# Mutating a minibinder at its interface with a PIN-family toxin

The starting design is a 64-residue, three-helix minibinder. Its target is the putative PIN-family toxin component of a toxin-antitoxin system from unclassified Candidatus Hydrogenedentes.

Target sequence: MFRVVIDTNIFFSAFLGGKPQKTVIRALRNDTLLISPALRSEILRVPAMISDKLGVLLFNEAGAYIEELLQHFQMVNVRRHIVLCRDPADDLLLCLAASGNADFIVTGDKDLLSLTSEELLRHGVRAKIIRPAEYLEIPHVS

Starting design: NLLKEKQPLFMPALAQLNDEQAAEVAKMMGFNPDNDFDDEIPEGLSPAEIMRIRAQRFFEEVAQ

A model of the two together, with the target as the first chain:
């Protein structure tokens, strides 16, 4: 139904509970989750970093579960270069949203949430930037 | 289904964590205690146990 981008923190919150968890489950069932090679790489670094830092080698193998989950996302070839945010990782999300024609970016990042629709449209981003609670309030066909 | 097959790799990793490690892993994964948690968690559970319950709920919902 909708084309949705989630940031890395929202993605991993799926395993941590709360409204972000409900958001990811709902998007997997009812919408199209978008991903880019750069965002995929960012996500896959997390279990590797946990394994390296804490010495829990099984977290590298947990990455295989995450890789399979990401196969349910739609891969987007990013053809845009956007430099707008303080954090380059946030620009990554904007590039994906522009290239994939996203309807929503779901995030808790205040820097992203503060961007105006005028700024976003100037860079080819039609997506509305919203919080998990706002995404869950959008009517969906059940 | 590959998701069901690969789920056992993630849960054993979580089970190895003590409470301090579970808190650090949650922080590295972006856990924010100020998030809206409207789930029910039994009283008296350790942070590691809470993490495992929440992850298991996700796995069950995705596997259908």
């Amino acid at each position: 139904m909708f084309r949705v981008v989630i940031d890395t923190n929202i993605f991993f919150s799926a395993f941590l509970g709360g409204k972000p968890q409900k958001t990811v489950i709902r998007a997997l069932r009812n919408d199209t989750l978008l991903i880019s090679p750069a965002l995929r790489s960012e996500i896959l670094r997390v279990p590797a970093m946990i394994s390296d830092k804490l010495g829990v080698l099984l977290f590298n193998e947990a990455g295989a579960y995450i890789e399979e989950l990401l196969q349910h996302f739609q891969m987007v070839n990013v053809r845009r270069h956007i430099v707008l945010c303080r954090d380059p990782a946030d620009d990554l999300l904007l590039c994906l949203a522009a290239s994939g024609n996203a309807d929503f970016i779901v995030t808790g990042d205040k820097d992203l949430l503060s961007l105006t629709s005028e700024e976003l449209l100037r860079h080819g981003v039609r997506a509305k930037i919203i919080r998990p609670a706002e995404y869950l309030e959008i009517p969906h066909v059940s | 289904n590959l998701l069901k097959e690969k789920q056992p790799l993630f849960m054993p990793a979580l089970a190895q964590l003590n409470d301090e490690q579970a808190a650090e892993v949650a922080k590295m994964m972006g856990f924010n205690p100020d998030n809206d948690f409207d789930d029910e968690i039994p009283e008296g559970l350790s942070p590691a146990e809470i993490m495992r319950i929440r992850a298991q709920r996700f796995f069950e919902e995705v596997a259908q």

Binder helix 1 lies along target L58, F59 and Y65, while helix 2 covers target F12, L16 and I50. A long loop passes target G17, G18 and K19, and helix 3 rests against target F15, Q21 and I25.

All structures and binding effects described here come from computation rather than measurement. Each variant is made from, and compared with, the best design so far, called the template. Mutations always refer to the binder.

## Helix 2 and the start of the long loop

M29P replaces a helix 2 methionine nestled among target F12, F15, L16 and I50. For this variant, binding probably deteriorates sharply. No reliable bound pose emerges. Proline likely both distorts the helix and leaves a hydrophobic hollow unfilled.

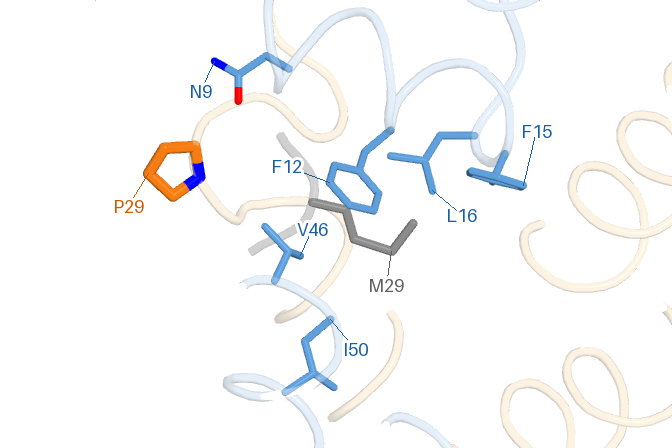
M29P laid onto the template's pose near target F12, F15, L16 and I50, with the old side chain gray, the new one orange and target residues blue. The close-ups each come from a single predicted structure, whose polar contacts are dashed; the description keeps to bonds found in a majority of the models.

F31I changes a loop residue that leans on target L16. The predicted result is a large loss relative to the template. The binder cannot be placed with confidence; perhaps the shorter, branched isoleucine fails to cover the surface that the flat ring does.

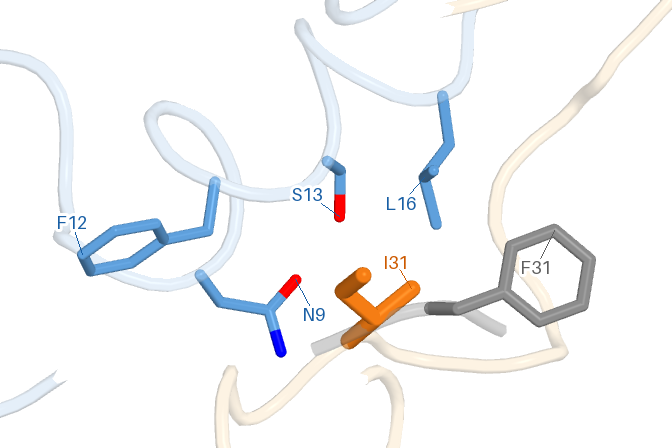
F31I beside target N9, F12, S13 and L16.

## The helical faces

K6Y/M28E/V62L alters K6, which meets target Y65 and E68; M28, against target M49, I50 and K53; and V62, which grazes target L28 and Y65. Modelled binding deteriorates, and the pose is uncertain. A charge beside hydrophobic target residues may be costly, but the mutations' effects cannot be separated.

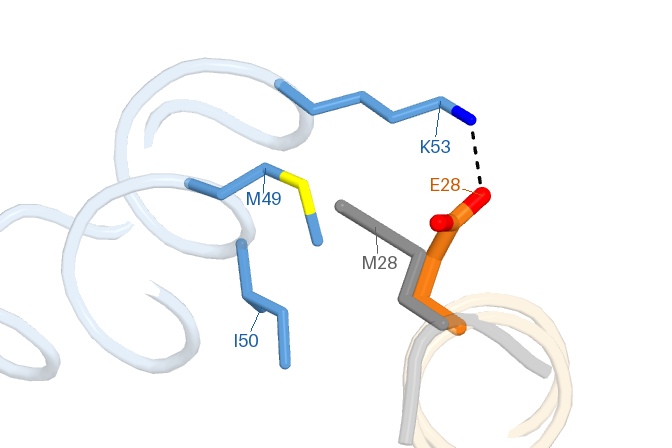
M28E with target M49, I50 and K53.

F10M/N35I/F58Y changes F10, packed against target F15, A62, Y65 and I66; N35, which brushes target P20; and F58, in a pocket including target F15, I25 and L69. This variant is predicted to be a weaker binder than the template. Without a dependable pose, a poorly accommodated tyrosine hydroxyl is only one possible cause.

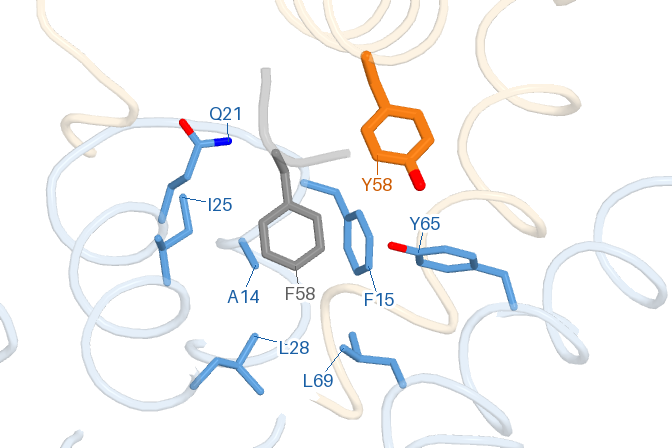
F58Y laid onto the template's pose, among target A14, F15, Q21, I25 and L69.

L3I/K6F/E61R affects L3 and K6, which both touch target Y65 and E68, and binder E61, which forms a salt bridge with target R29. Binding probably deteriorates greatly. The new contacts are unresolved, though arginine would plausibly turn attraction to target R29 into repulsion.

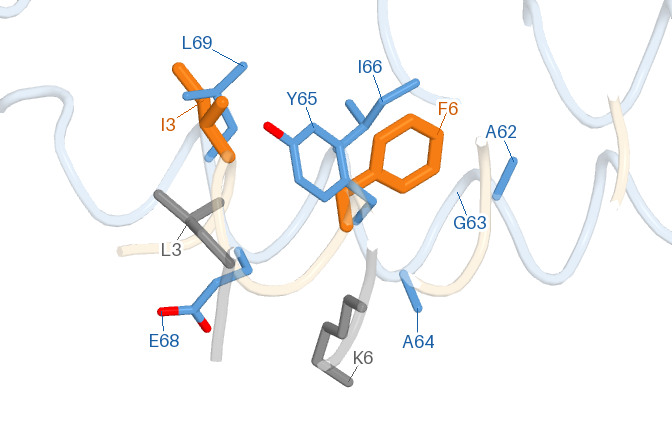
L3I and K6F laid onto the template's pose, near target Y65, E68 and L69.

L9A/L14P/F58V replaces leucines touching target E61 and F59, respectively, along with the pocket residue F58. The computed result is a large loss, with no convincing complex. Proline may disturb helix 1, and the smaller alanine and valine may sacrifice packing.

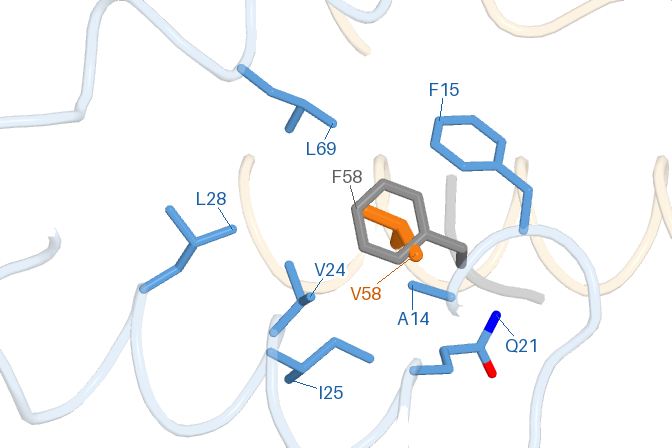
F58V among target F15, V24, I25, L28 and L69.

Q16E adds a charge where helix 1 meets target V56 and L58. Predicted binding holds about steady, and the template stays. Glutamate keeps only target L58 of those contacts, suggesting that this edge contributes little.

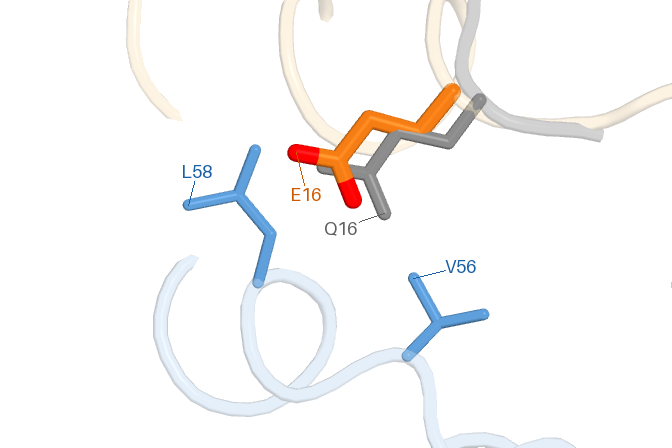
Q16E next to target V56 and L58.

K6W puts a bulky ring where lysine lies on target Y65 and E68. This variant is expected to be a much weaker binder, and no trustworthy pose is found. As a single mutation, it suggests that a slender, positive side chain suits this partly acidic surface better.

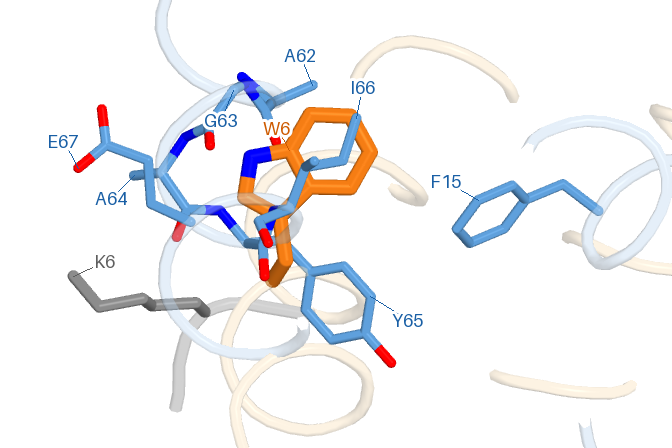
K6W laid onto the template's pose, near target F15, A62, A64 and Y65.

F59M replaces a helix 3 ring that contacts target F15 and Y65. Binding probably improves, and this variant becomes the template. Methionine keeps target Y65 but loses target F15, while binder V62 takes over from F58 against target L28. A flexible side chain may let helix 3 settle more comfortably.

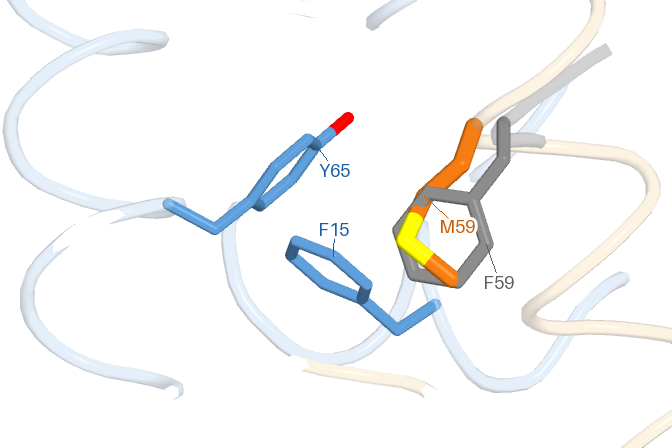
F59M with target F15 and Y65.

## The long loop and the adjoining helices

D34E lengthens an acidic loop residue that has no lasting target contact. The predicted result is rough parity, so the template is retained. Glutamate also finds no steady partner, which likely explains the indifference.

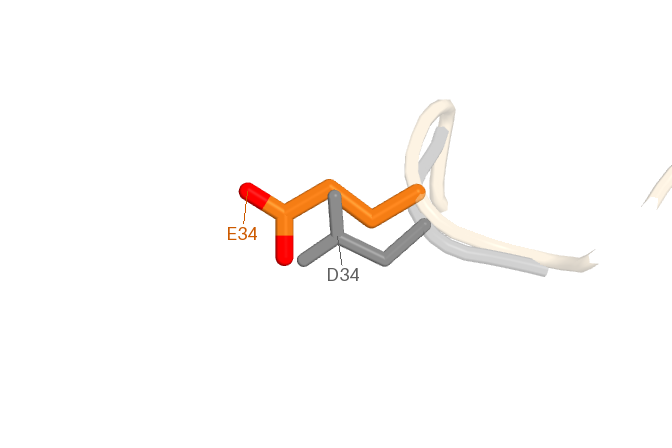
D34E, with no target residue close enough to draw.

L9P/M28E/M29F changes L9, on target E61, and both helix 2 methionines around target I50. Modelled binding deteriorates. Binder E28 forms a salt bridge with target K53, and F29 adds target V46 and S13, but L2 and L3 lose contacts with target Y65, E68 and L69. Proline may distort helix 1 enough to outweigh the local gains.

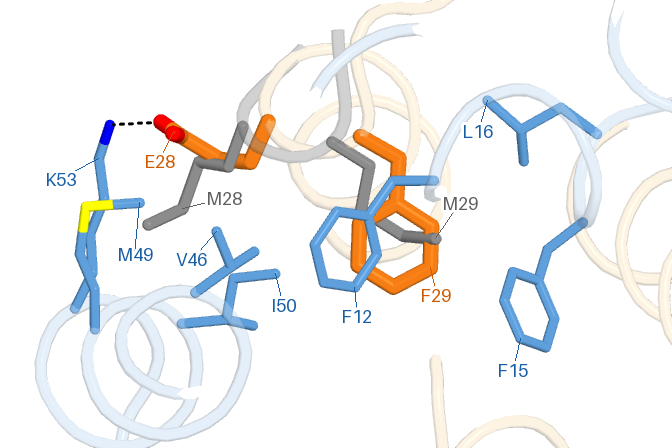
M29F and M28E near target F12, F15, V46, I50 and K53.

M51Q makes a helix 3 residue on target L16 more polar. The variant is predicted to bind more weakly than the template. Glutamine keeps that contact, and the loop gains hydrogen bonds, so the contacts alone do not explain the loss. An amide may simply be a poorer partner for leucine.

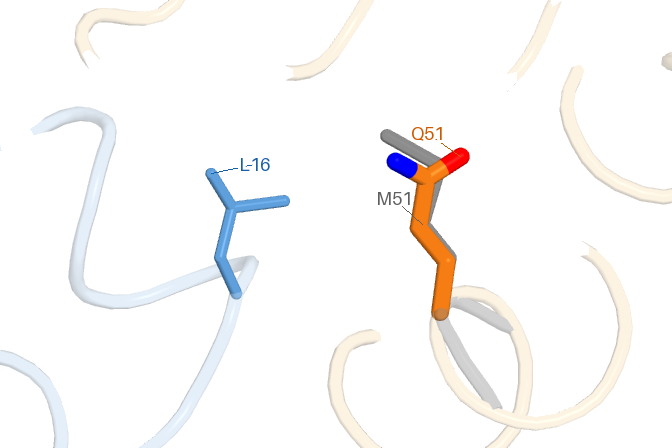
M51Q beside target L16.

F10M/N35F/F37Y alters F10, on target F15, A62 and Y65; N35, on target P20; and F37, over target G17 and G18. Binding probably improves, and all three mutations join F59M in the template. F35 now also reaches target I10, G108 and P132, Y37 hydrogen-bonds to target S13, and D34 pairs with target K110. Binder M10 gives up target Y65, and M51 loosens from target L16. The broader loop footprint plausibly drives the gain, although no single mutation can be credited.

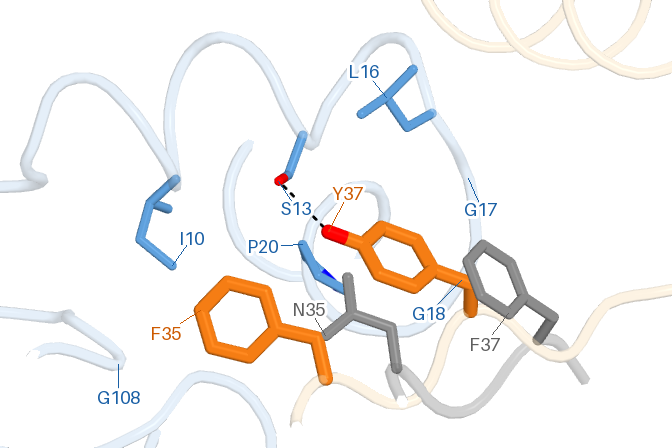
F37Y and N35F with target I10, S13, L16, P20 and G108.

D36S removes the loop charge paired with target K19. The computed result is a loss relative to the template. Serine preserves the backbone hydrogen bond but not the salt bridge, and Y37 slips from target S13 and P20. The charge pair likely helps position the loop.

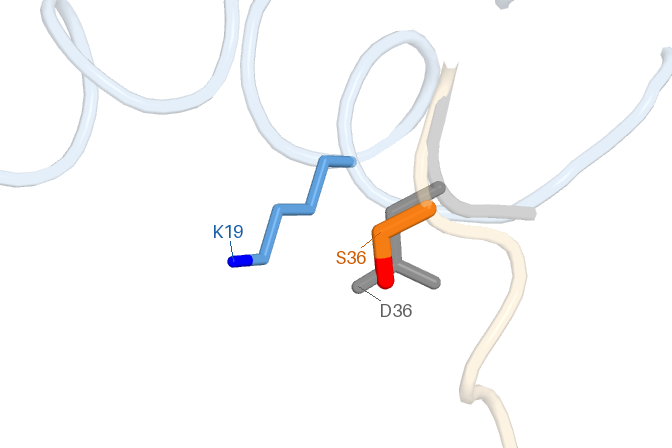
D36S beside target K19.

## The hydrophobic patch and its rim

P12S replaces a helix 1 proline that only skims target L58. Predicted binding improves, and the mutation is carried into the template. Serine has no persistent target contact, but M10 regains target Y65 while some contacts elsewhere lapse. The benefit may be indirect, through relieving a kink in the helix.

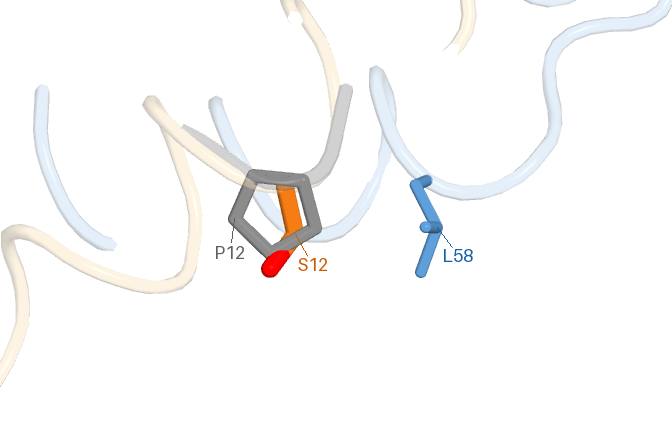
P12S near target L58.

K6R/M28L/M51L changes K6, now salt-bridged to target E68; M28, on target M49, I50 and K53; and M51, lightly touching target F15 and L16. This variant is expected to be a weaker binder. Both leucines keep the old contacts, but arginine leaves target E68, M10 loses target F15 and I66, and D34 parts from target K110. Even conservative mutations apparently can shift the binder's seating.

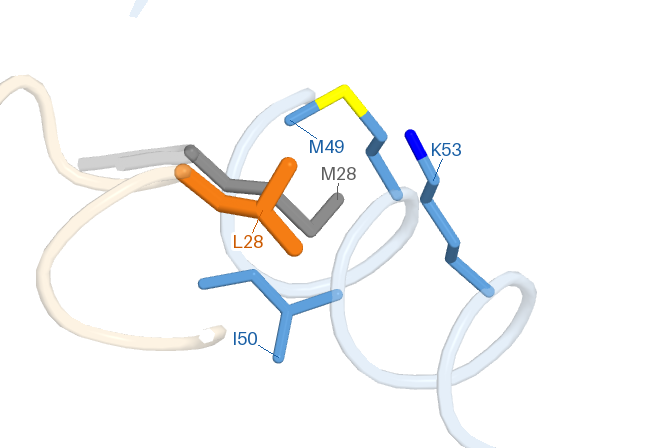
M28L against target M49, I50 and K53.

L3R/M28W/E61M replaces L3, on target Y65, E68, L69 and H72; M28, beside target I50; and binder E61, paired with target R29. Binding probably deteriorates. Tryptophan adds target L54, but arginine retains only target E68, and the salt bridges to target R29 and K53 disappear. Together, these losses likely outweigh the added packing.

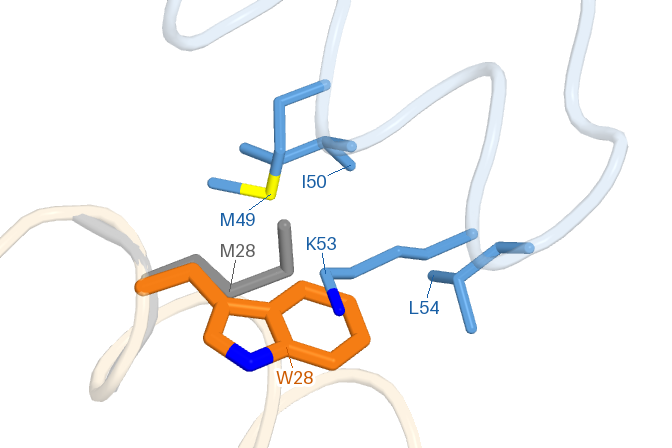
M28W with target M49, I50, K53 and L54.

A13F/F31W/F58L alters A13, on target L58 and F59; F31, on target L16; and the pocket residue F58. The predicted result is approximate parity, leaving the template unchanged. F13 adds target I50 and A62, W31 keeps target L16, and binder L58 loses target V24 and L69. Gains in one place may offset losses in another.

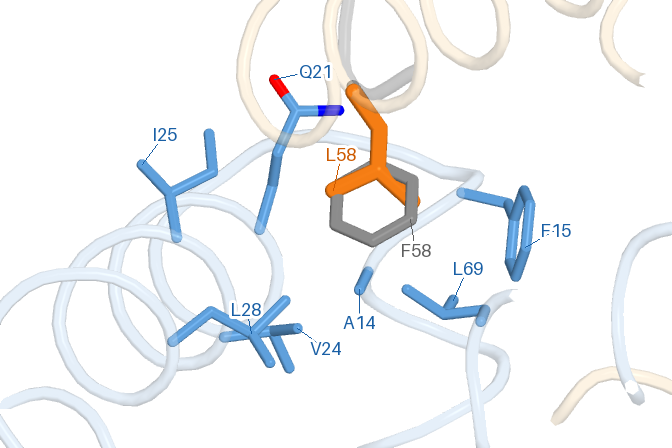
F58L among target A14, F15, Q21, V24, I25 and L69.

## The interface as a whole

The best design overall carries F10M/P12S/N35F/F37Y/F59M. It is predicted to bind far better than the starting design, with a confidently modelled interface.

Final design: NLLKEKQPLMMSALAQLNDEQAAEVAKMMGFNPDFDYDDEIPEGLSPAEIMRIRAQRFMEEVAQ

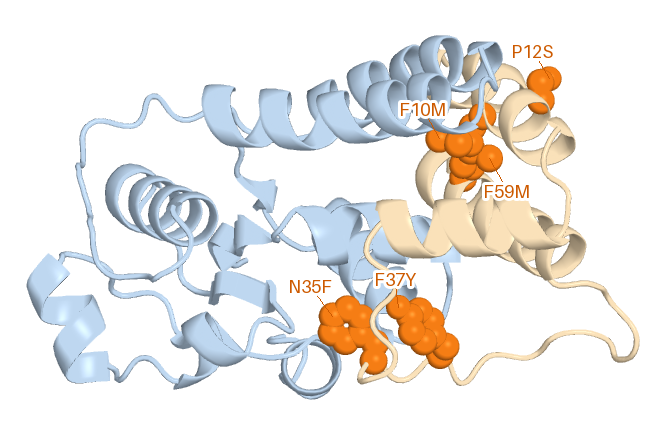
The final complex, with the target pale blue, the binder pale orange and side chains that differ from the start as orange spheres.

The predictions favor broad hydrophobic coverage of target F15, L16, I50 and Y65, supplied by binder L3, M10, M28, M29, F31, F58 and M59. Flexible methionine is preferred to phenylalanine at binder position 59, an aromatic ring to isoleucine at 31, and methionine to glutamine at 51. Leucine at 58 is tolerated alongside larger residues at 13 and 31, but is untested alone.

Around this core, the predictions favor complementary charges: binder K6 with target E68, D36 with target K19 and, on less direct evidence, E24 with target K53 and E61 with target R29. In the binder's loop, aromatic F35 and Y37 are favored as a set with M10, extending the interface toward target I10 and P132.

The changes to avoid are prolines in the contacting helices, a bulky ring at binder position 6 and loss of the acid at 36. Extra contacts alone are no guide: the modelled target tends to reward them only when the binder's salt bridges and helix packing largely survive.